Nanobody variants against an AlpA family transcriptional regulator

The surface this nanobody covers on its target, an AlpA family transcriptional regulator from Enterobacterales, has two parts: an early helix with the loop that follows it, and a late helix that runs into the C-terminal tail. All structures here are computed, and every verdict on binding is a prediction drawn from a modelled interface, not a measurement.

Target sequence: MRELRDDSLVDMKFMVEDAGFTPKFFYSQIKAGKLKPPTKIGRASRWEYCDYKSWKQSYTQSSRTVN

Starting nanobody: EVQLLESGGGEVQPGGSLRLSCAASGFTVSSSVMSWYRQAPGKQREWVSVIFVLGSTHYAESVKGRFTISRDNAKNTLYLQMSSLRAEDTAVYYCAKVKGFDGYGLSLDNNYWGQGTLVTVKP

Co-folded model of the target and the binder:
């Protein structure tokens, strides 16, 4: 298991592997204002781990009822 | 072929405990996003809990503090430990595997499902 701090940076590949969703899905979440936009480091997009964790918490609560 | 088989349901008194199991085949539980849902009679199926690939867990507010999702790599099995059970917890409980990287979110359309196990909390 990778040990991550709240201020650790993660990339799109990390989020896709952890959550099992597509990059297109995560960009839709950014567009909807639900996931904070990434910080650009050169051509690479990076997210703070704490922001990703917060997104997971909020997303799971908003999906609580399905049919 | 992905297969999920729930077990451990039954009758229990209020305040009691049960542990549900979901035996998986055709994929590796520890490398998948796994979740539990439940459906009470006459109601929509609702999300209960999820465990993400790296092990973070999340719970519906109605079960937080009372239910614990976990997994066992050696047995390729997902668990839901339920405690402090209440009448409103009576439902068929479903194990779910989120479909791979081609799916969208936590939704009924993005899951493989087990057949369910009935939990009844009686007065």
């Amino acid at each position: 298991m990778r040990e991550l701090r709240d201020d650790s940076l993660v990339d799109m590949k990390f989020m896709v592997e952890d959550a099992g969703f597509t990059p297109k899905f995560f960009y839709s979440q950014i567009k909807a204002g639900k996931l904070k936009p990434p910080t650009k480091i050169g051509r690479a997009s990076r997210w703070e781990y704490c922001d990703y964790k917060s997104w997971k918490q909020s997303y799971t609560q908003s999906s609580r009822t399905v049919n | 072929e992905v297969q999920l088989l729930e077990s451990g349901g039954g009758e229990v008194q209020p305040g009691g405990s049960l542990r549900l199991s979901c035996a998986a085949s055709g994929f590796t539980v520890s490398s998948s996003v796994m979740s539990w849902y439940r459906q009470a009679p006459g109601k929509q199926r609702e999300w209960v809990s999820v465990i993400f690939v790296l092990g973070s867990t999340h719970y519906a507010e109605s079960v937080k503090g009372r239910f614990t999702i976990s997994r066992d790599n050696a047995k390729n099995t997902l668990y839901l430990q339920m405690s402090s059970l209440r009448a409103e917890d009576t439902a068929v409980y479903y194990c779910a595997k989120v479909k791979g990287f081609d799916g969208y979110g936590l939704s009924l359309d993005n899951n493989y499902w087990g057949q369910g196990t009935l939990v009844t909390v009686k007065p």

Numbering is sequential along each chain and follows no antibody scheme. Each round makes replacements in the baseline, the best binder so far.

1. What does p.Asn110Tyr do at a CDR3 position with no lasting target contact? It is predicted to be harmful. The variant cannot be placed reliably on the target, so contacts offer no explanation.

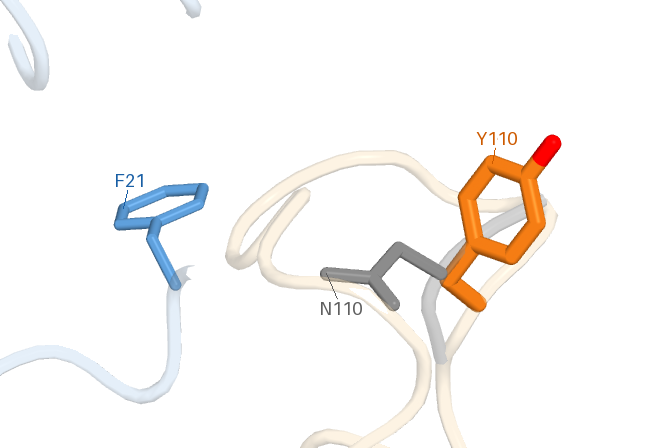
Binder p.Asn110Tyr near target Phe21, with the old side chain gray, the new one orange and target residues blue. Throughout, dashed lines are the polar contacts of just the one model drawn; some don't hold up in repeat predictions, and the text doesn't count them.

2. In CDR3, Gly100 grazes target Gly20, and Asp102 grazes target Thr22. How does p.Gly100Ala/p.Asp102Phe fare? The pair is expected to reduce affinity. No dependable binding geometry emerges; lost flexibility or an exposed ring could be responsible.

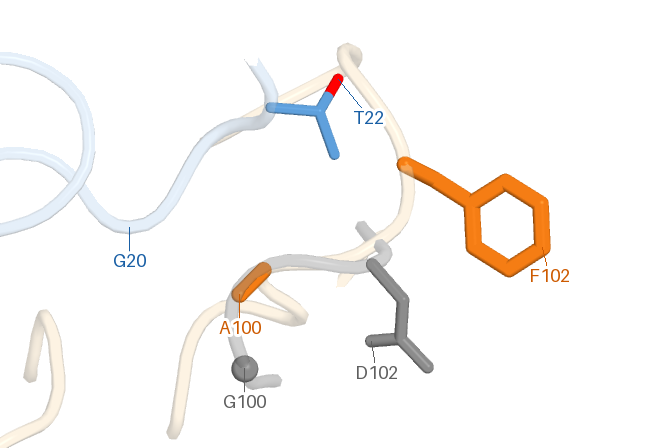
Binder p.Gly100Ala/p.Asp102Phe with target Gly20 and Thr22.

3. CDR2's Phe52 rests on target Asp18, Ala19, Lys56 and Thr60. CDR3's Leu106 lies against target Phe21, Tyr59 and Thr60, its backbone hydrogen-bonding to that tyrosine. What follows from p.Phe52Leu/p.Leu106Val? The change is predicted to be very harmful. The complex becomes uncertain, perhaps because smaller side chains no longer bridge the two parts of the site.

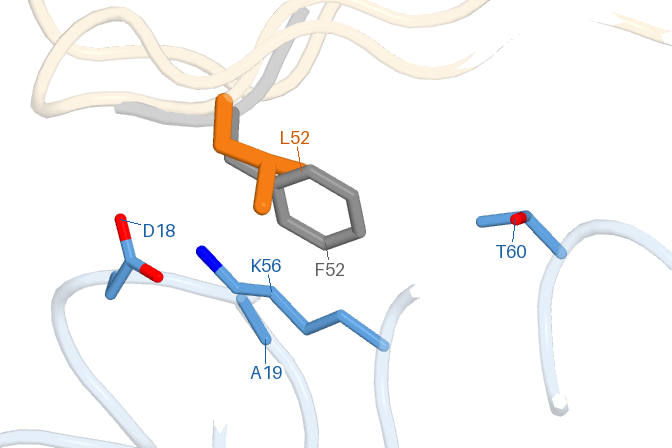
Binder p.Phe52Leu, overlaid on the earlier pose, with target Asp18, Ala19, Lys56 and Thr60.

4. What about p.Phe101Arg, where a CDR3 ring leans on target Gly20? This replacement is expected to enhance affinity and enters the baseline. Arginine only brushes target Val16, Gly20, Phe21 and Thr22, while binder Gln44 leaves target Thr65. Those contacts do not explain the gain, though a flexible polar side chain may suit an exposed loop.

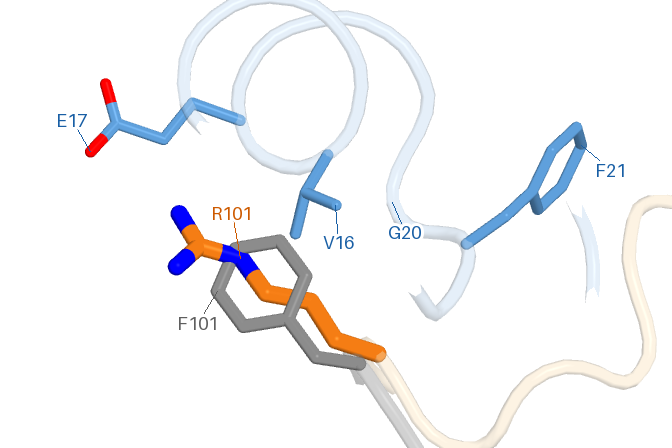
Binder p.Phe101Arg with target Val16, Glu17, Gly20 and Phe21.

5. Binder Leu106 still touches target Tyr59 and bonds to it through the backbone. How does p.Leu106Asn compare? It is expected to reduce affinity sharply. Asparagine scarcely reaches target Val66, although binder Val50 gains contact with target Thr60. Giving up the tyrosine contact without enough compensation probably accounts for the cost.

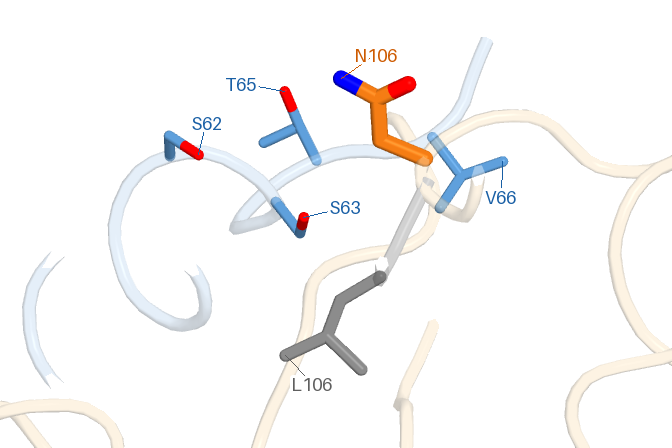
Binder p.Leu106Asn with target Ser62, Ser63, Thr65 and Val66, the old binder overlaid on the new pose.

6. CDR1's Val33 touches target Ala19, while CDR2's His58 lies along target Lys56, Gln57 and Thr60, hydrogen-bonding to the glutamine. What comes of p.Val33Ile/p.His58Phe? The combination is predicted to be harmful. Isoleucine keeps the alanine contact, but phenylalanine loses the threonine and the hydrogen bond. Binder Trp47 shifts its packing from target Arg64 to Gln61, and binder Leu106 loses its bond to target Tyr59. The lost bonds may matter, but neither replacement can be singled out.

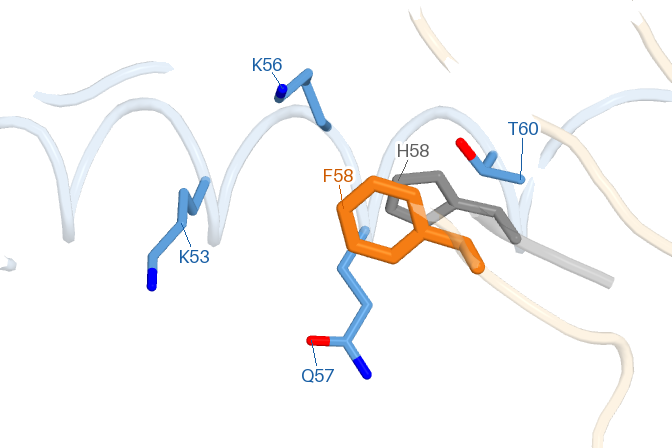
Binder p.His58Phe with target Lys53, Lys56, Gln57 and Thr60.

7. Does p.Asn111Phe matter, given that this CDR3 asparagine has no regular partner on the target? It is expected to reduce affinity. The ring finds no partner either, and may simply leave hydrophobic surface exposed.

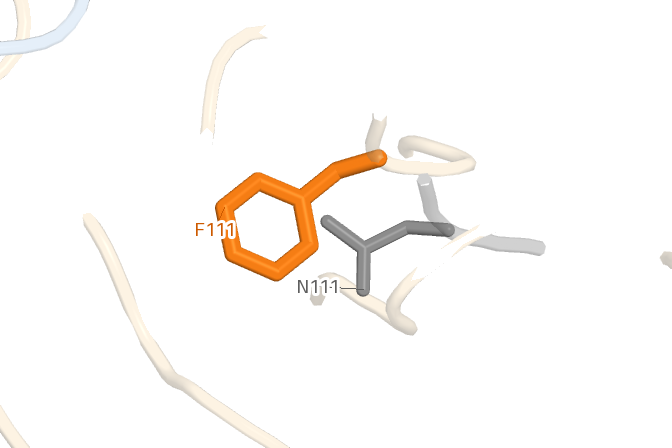
Binder p.Asn111Phe, with no target residue close enough to draw.

8. With binder Leu106 still on target Tyr59 and binder Asn111 still free, what happens under p.Leu106Asn/p.Asn111Phe? Together the replacements are predicted to be helpful, and both join the baseline. Asn106 forms a backbone-to-backbone hydrogen bond with target Asn67, and Phe111 settles against target Val66. Framework Gln44 and Arg45 engage target Thr65 and Val66 respectively, while binder Phe52 and His58 release target Thr60. Each replacement alone loses ground on the same baseline, so they seem to cooperate: asparagine may let CDR3 shift toward the tail, where the ring can then secure it.

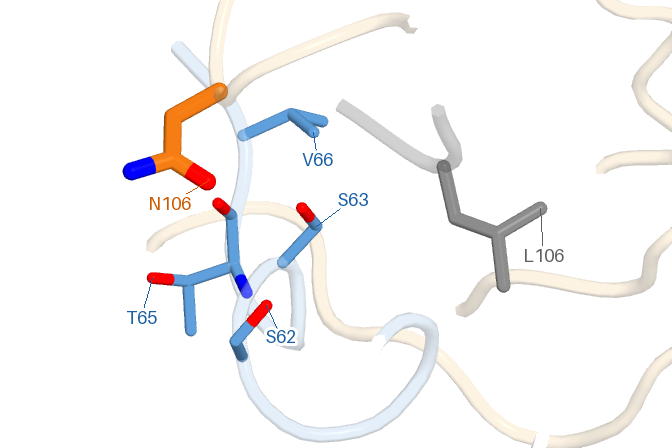
Binder p.Leu106Asn with target Ser62, Ser63, Thr65 and Val66, the old binder overlaid on the new pose.

9. CDR3's Tyr104 now nestles among target Phe21, Tyr59 and Ser63, with a backbone bond to that tyrosine, and binder Leu108 covers target Val66 and Asn67. Where does p.Tyr104His/p.Leu108Asp lead? It is predicted to be strongly harmful. No trustworthy arrangement results; a smaller ring and a new charge plausibly suit these partly hydrophobic patches poorly.

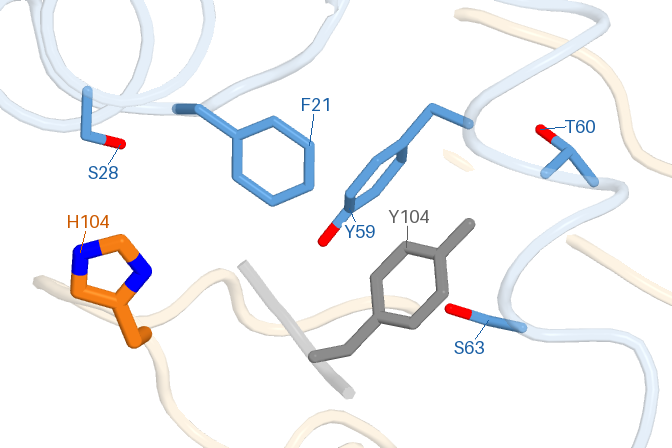
Binder p.Tyr104His, overlaid on the earlier pose, with target Phe21, Tyr59, Thr60 and Ser63.

10. Binder Asn106 pairs backbones with target Asn67, while binder Ser107 skims target Val66 and Asn67. What is the effect of p.Asn106Gln/p.Ser107Leu? The pair is expected to reduce affinity greatly. The binder's placement is unresolved, possibly because larger side chains disturb the loop beside the tail.

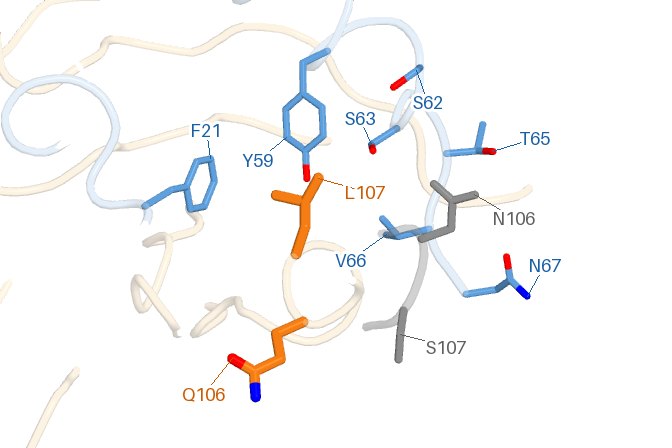
Binder p.Asn106Gln/p.Ser107Leu, overlaid on the earlier pose, with target residues including Tyr59, Ser63, Val66 and Asn67.

11. CDR2's Leu54 sits on target Phe14 and Asp18, its backbone bonded to the aspartate; CDR3's Gly105 lightly meets target Tyr59, Ser63 and Val66. How is p.Leu54Asn/p.Gly105Gln received? It is predicted to be severely harmful. With no reliable complex to inspect, lost hydrophobic contact and crowding at the former glycine both remain candidates.

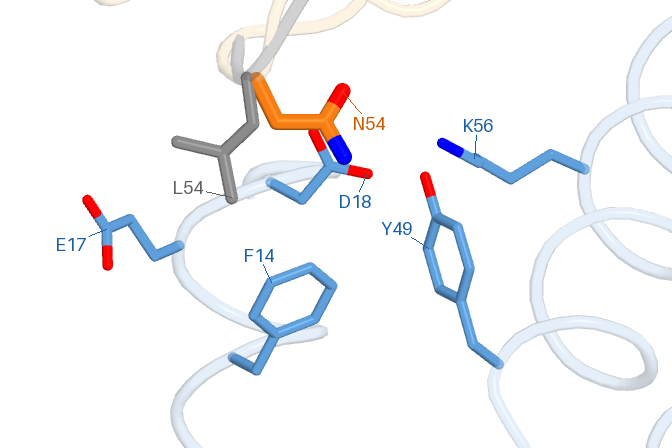
Binder p.Leu54Asn, overlaid on the earlier pose, with target residues including Phe14, Glu17 and Asp18.

12. Binder Arg101 now touches target Gly20 and bonds to the backbones of Gly20 and Thr22, while binder Leu108 remains on target Val66 and Asn67. What does p.Arg101Glu/p.Leu108Thr bring? It is expected to reduce affinity. Threonine keeps the tail contacts and adds hydrogen bonds to target Asn67. Glutamate holds target Thr22 but loses Gly20, and binder Asp102 loses its bond to target Thr22. Losses along this loop may outweigh gains at the tail, since a carboxylate cannot donate a hydrogen bond as arginine does.

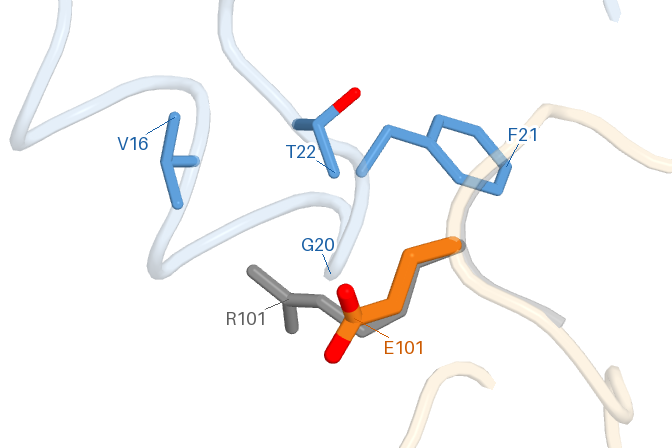
Binder p.Arg101Glu with target Val16, Gly20, Phe21 and Thr22.

13. Binder His58 touches target Lys56 and Gln57, bonding to the latter, and the binder's own Tyr59 just reaches target Gln57 and Gln61. Which way does p.His58Phe/p.Tyr59Arg go? It is predicted to be helpful and becomes the baseline. Phenylalanine keeps the packing without the hydrogen bond, and arginine stays as peripheral as tyrosine, so the contacts leave the gain unexplained. Phe58 also appears in round 6, suggesting that the accompanying replacement or the baseline matters.

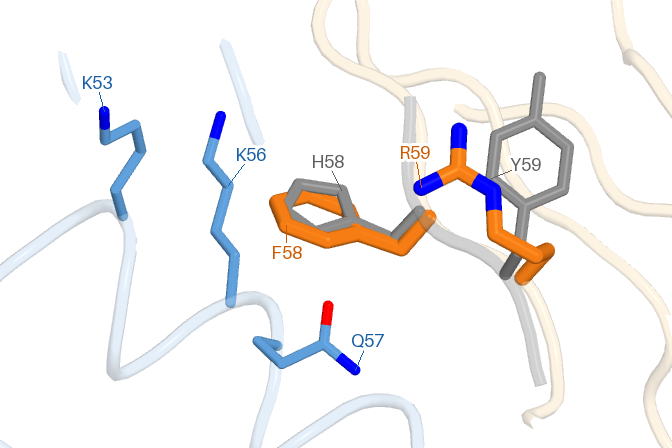
Binder p.His58Phe/p.Tyr59Arg with target Lys53, Lys56 and Gln57.

14. With binder Leu54 on target Phe14 and Asp18, and binder Asp102 hydrogen-bonded to target Thr22, what does p.Leu54Val/p.Asp102Arg do? It is expected to reduce affinity substantially. Valine preserves leucine's contacts, and binder Val53 adds a backbone bond to target Asp18. Arginine, however, loses the threonine bond and merely grazes target Phe21, while binder Phe111 leaves target Val66. The charge reversal is the likelier cause, though it is not tested alone.

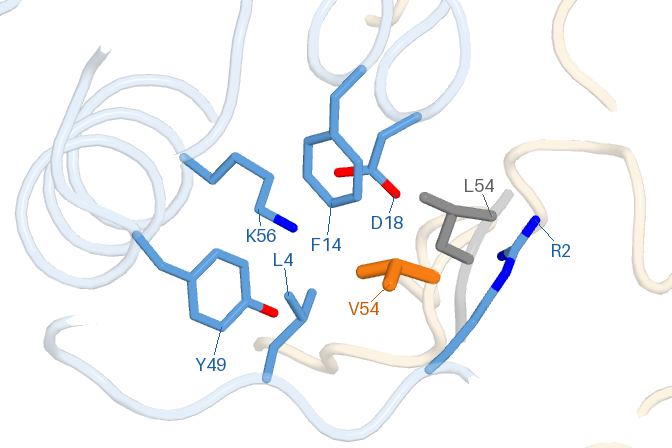
Binder p.Leu54Val with target residues including Phe14, Asp18 and Lys56.

15. What of p.Leu54Phe/p.Leu108Glu, which replaces one leucine on target Phe14 and Asp18 and another on target Val66 and Asn67? The pair is predicted to be harmless, with about the same standing, and the baseline stays. Phenylalanine additionally reaches target Arg2 and Glu17, glutamate retains the tail contacts, and binder Val53 adds a bond to target Asp18. Binder Tyr104 and Phe111 lose target Thr60 and Val66 respectively, so gains and losses may cancel.

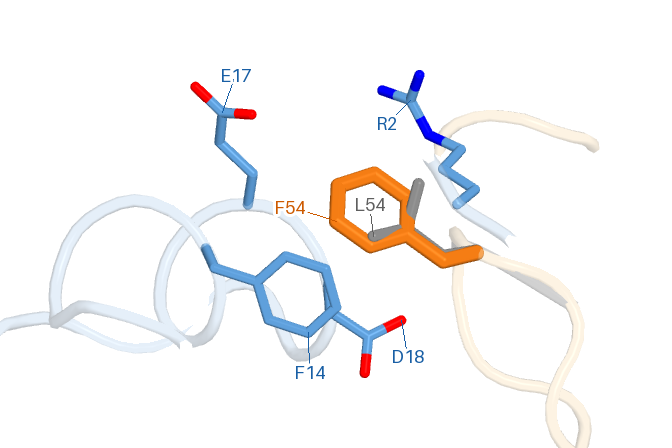
Binder p.Leu54Phe with target Arg2, Phe14, Glu17 and Asp18.

16. CDR2's Val53 touches target Asp18 and pairs with its backbone, while binder Tyr104 contacts target Phe21, Tyr59, Thr60 and Ser63. How does p.Val53Glu/p.Tyr104Leu turn out? It is predicted to be highly harmful. No convincing complex forms in the model; repulsion from the aspartate or loss of aromatic packing could be the reason.

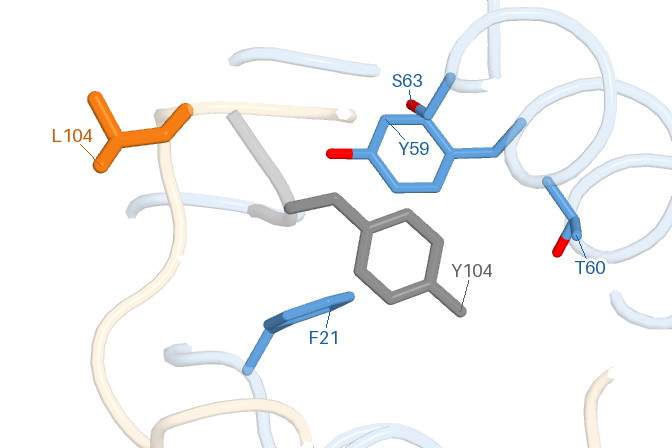
Binder p.Tyr104Leu, overlaid on the earlier pose, with target Phe21, Tyr59, Thr60 and Ser63.

The best design overall comes from round 13. Its replacements, p.His58Phe/p.Tyr59Arg/p.Phe101Arg/p.Leu106Asn/p.Asn111Phe, are together expected to enhance affinity greatly over the start, and its interface is modelled with confidence.

Final nanobody: EVQLLESGGGEVQPGGSLRLSCAASGFTVSSSVMSWYRQAPGKQREWVSVIFVLGSTFRAESVKGRFTISRDNAKNTLYLQMSSLRAEDTAVYYCAKVKGRDGYGNSLDNFYWGQGTLVTVKP

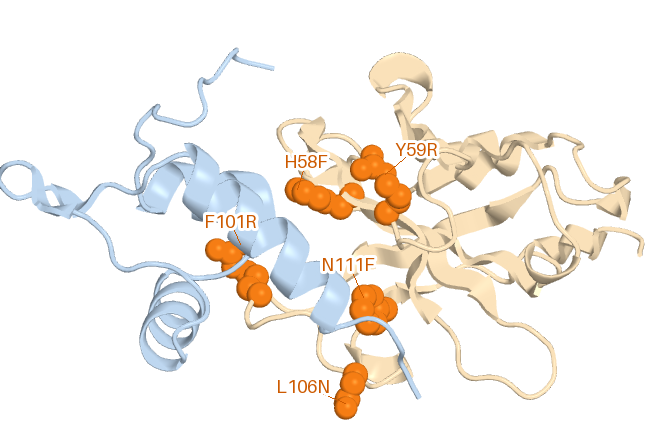
The final complex, with the target pale blue, the binder pale orange and side chains that differ from the start as orange spheres.

What, then, does this target want? Along its helices, the predictions favor hydrophobic binder side chains: Phe52 bridging both helices, uncharged Val53 beside target Asp18, and leucine or possibly phenylalanine at position 54 against target Phe14. Binder Tyr104 supplies a large aromatic ring against target Phe21 and Tyr59. At the target loop from Gly20 to Thr22, they favor polar partners, binder Arg101 and Asp102.

At the tail, they favor backbone hydrogen bonds from binder Arg45, Trp47, Asn106 and Leu108, with binder Tyr37, Phe111 and Trp113 gathered around target Val66. Asn106 and Phe111 are favored only as a pair.

The predictions argue against rings that find no partner, charge reversals at binder positions 101 and 102, smaller side chains at 52 and 104, and extra bulk from 105 to 107. Most of these cautions rest on paired replacements, so they apply more firmly to the combinations than to any single position.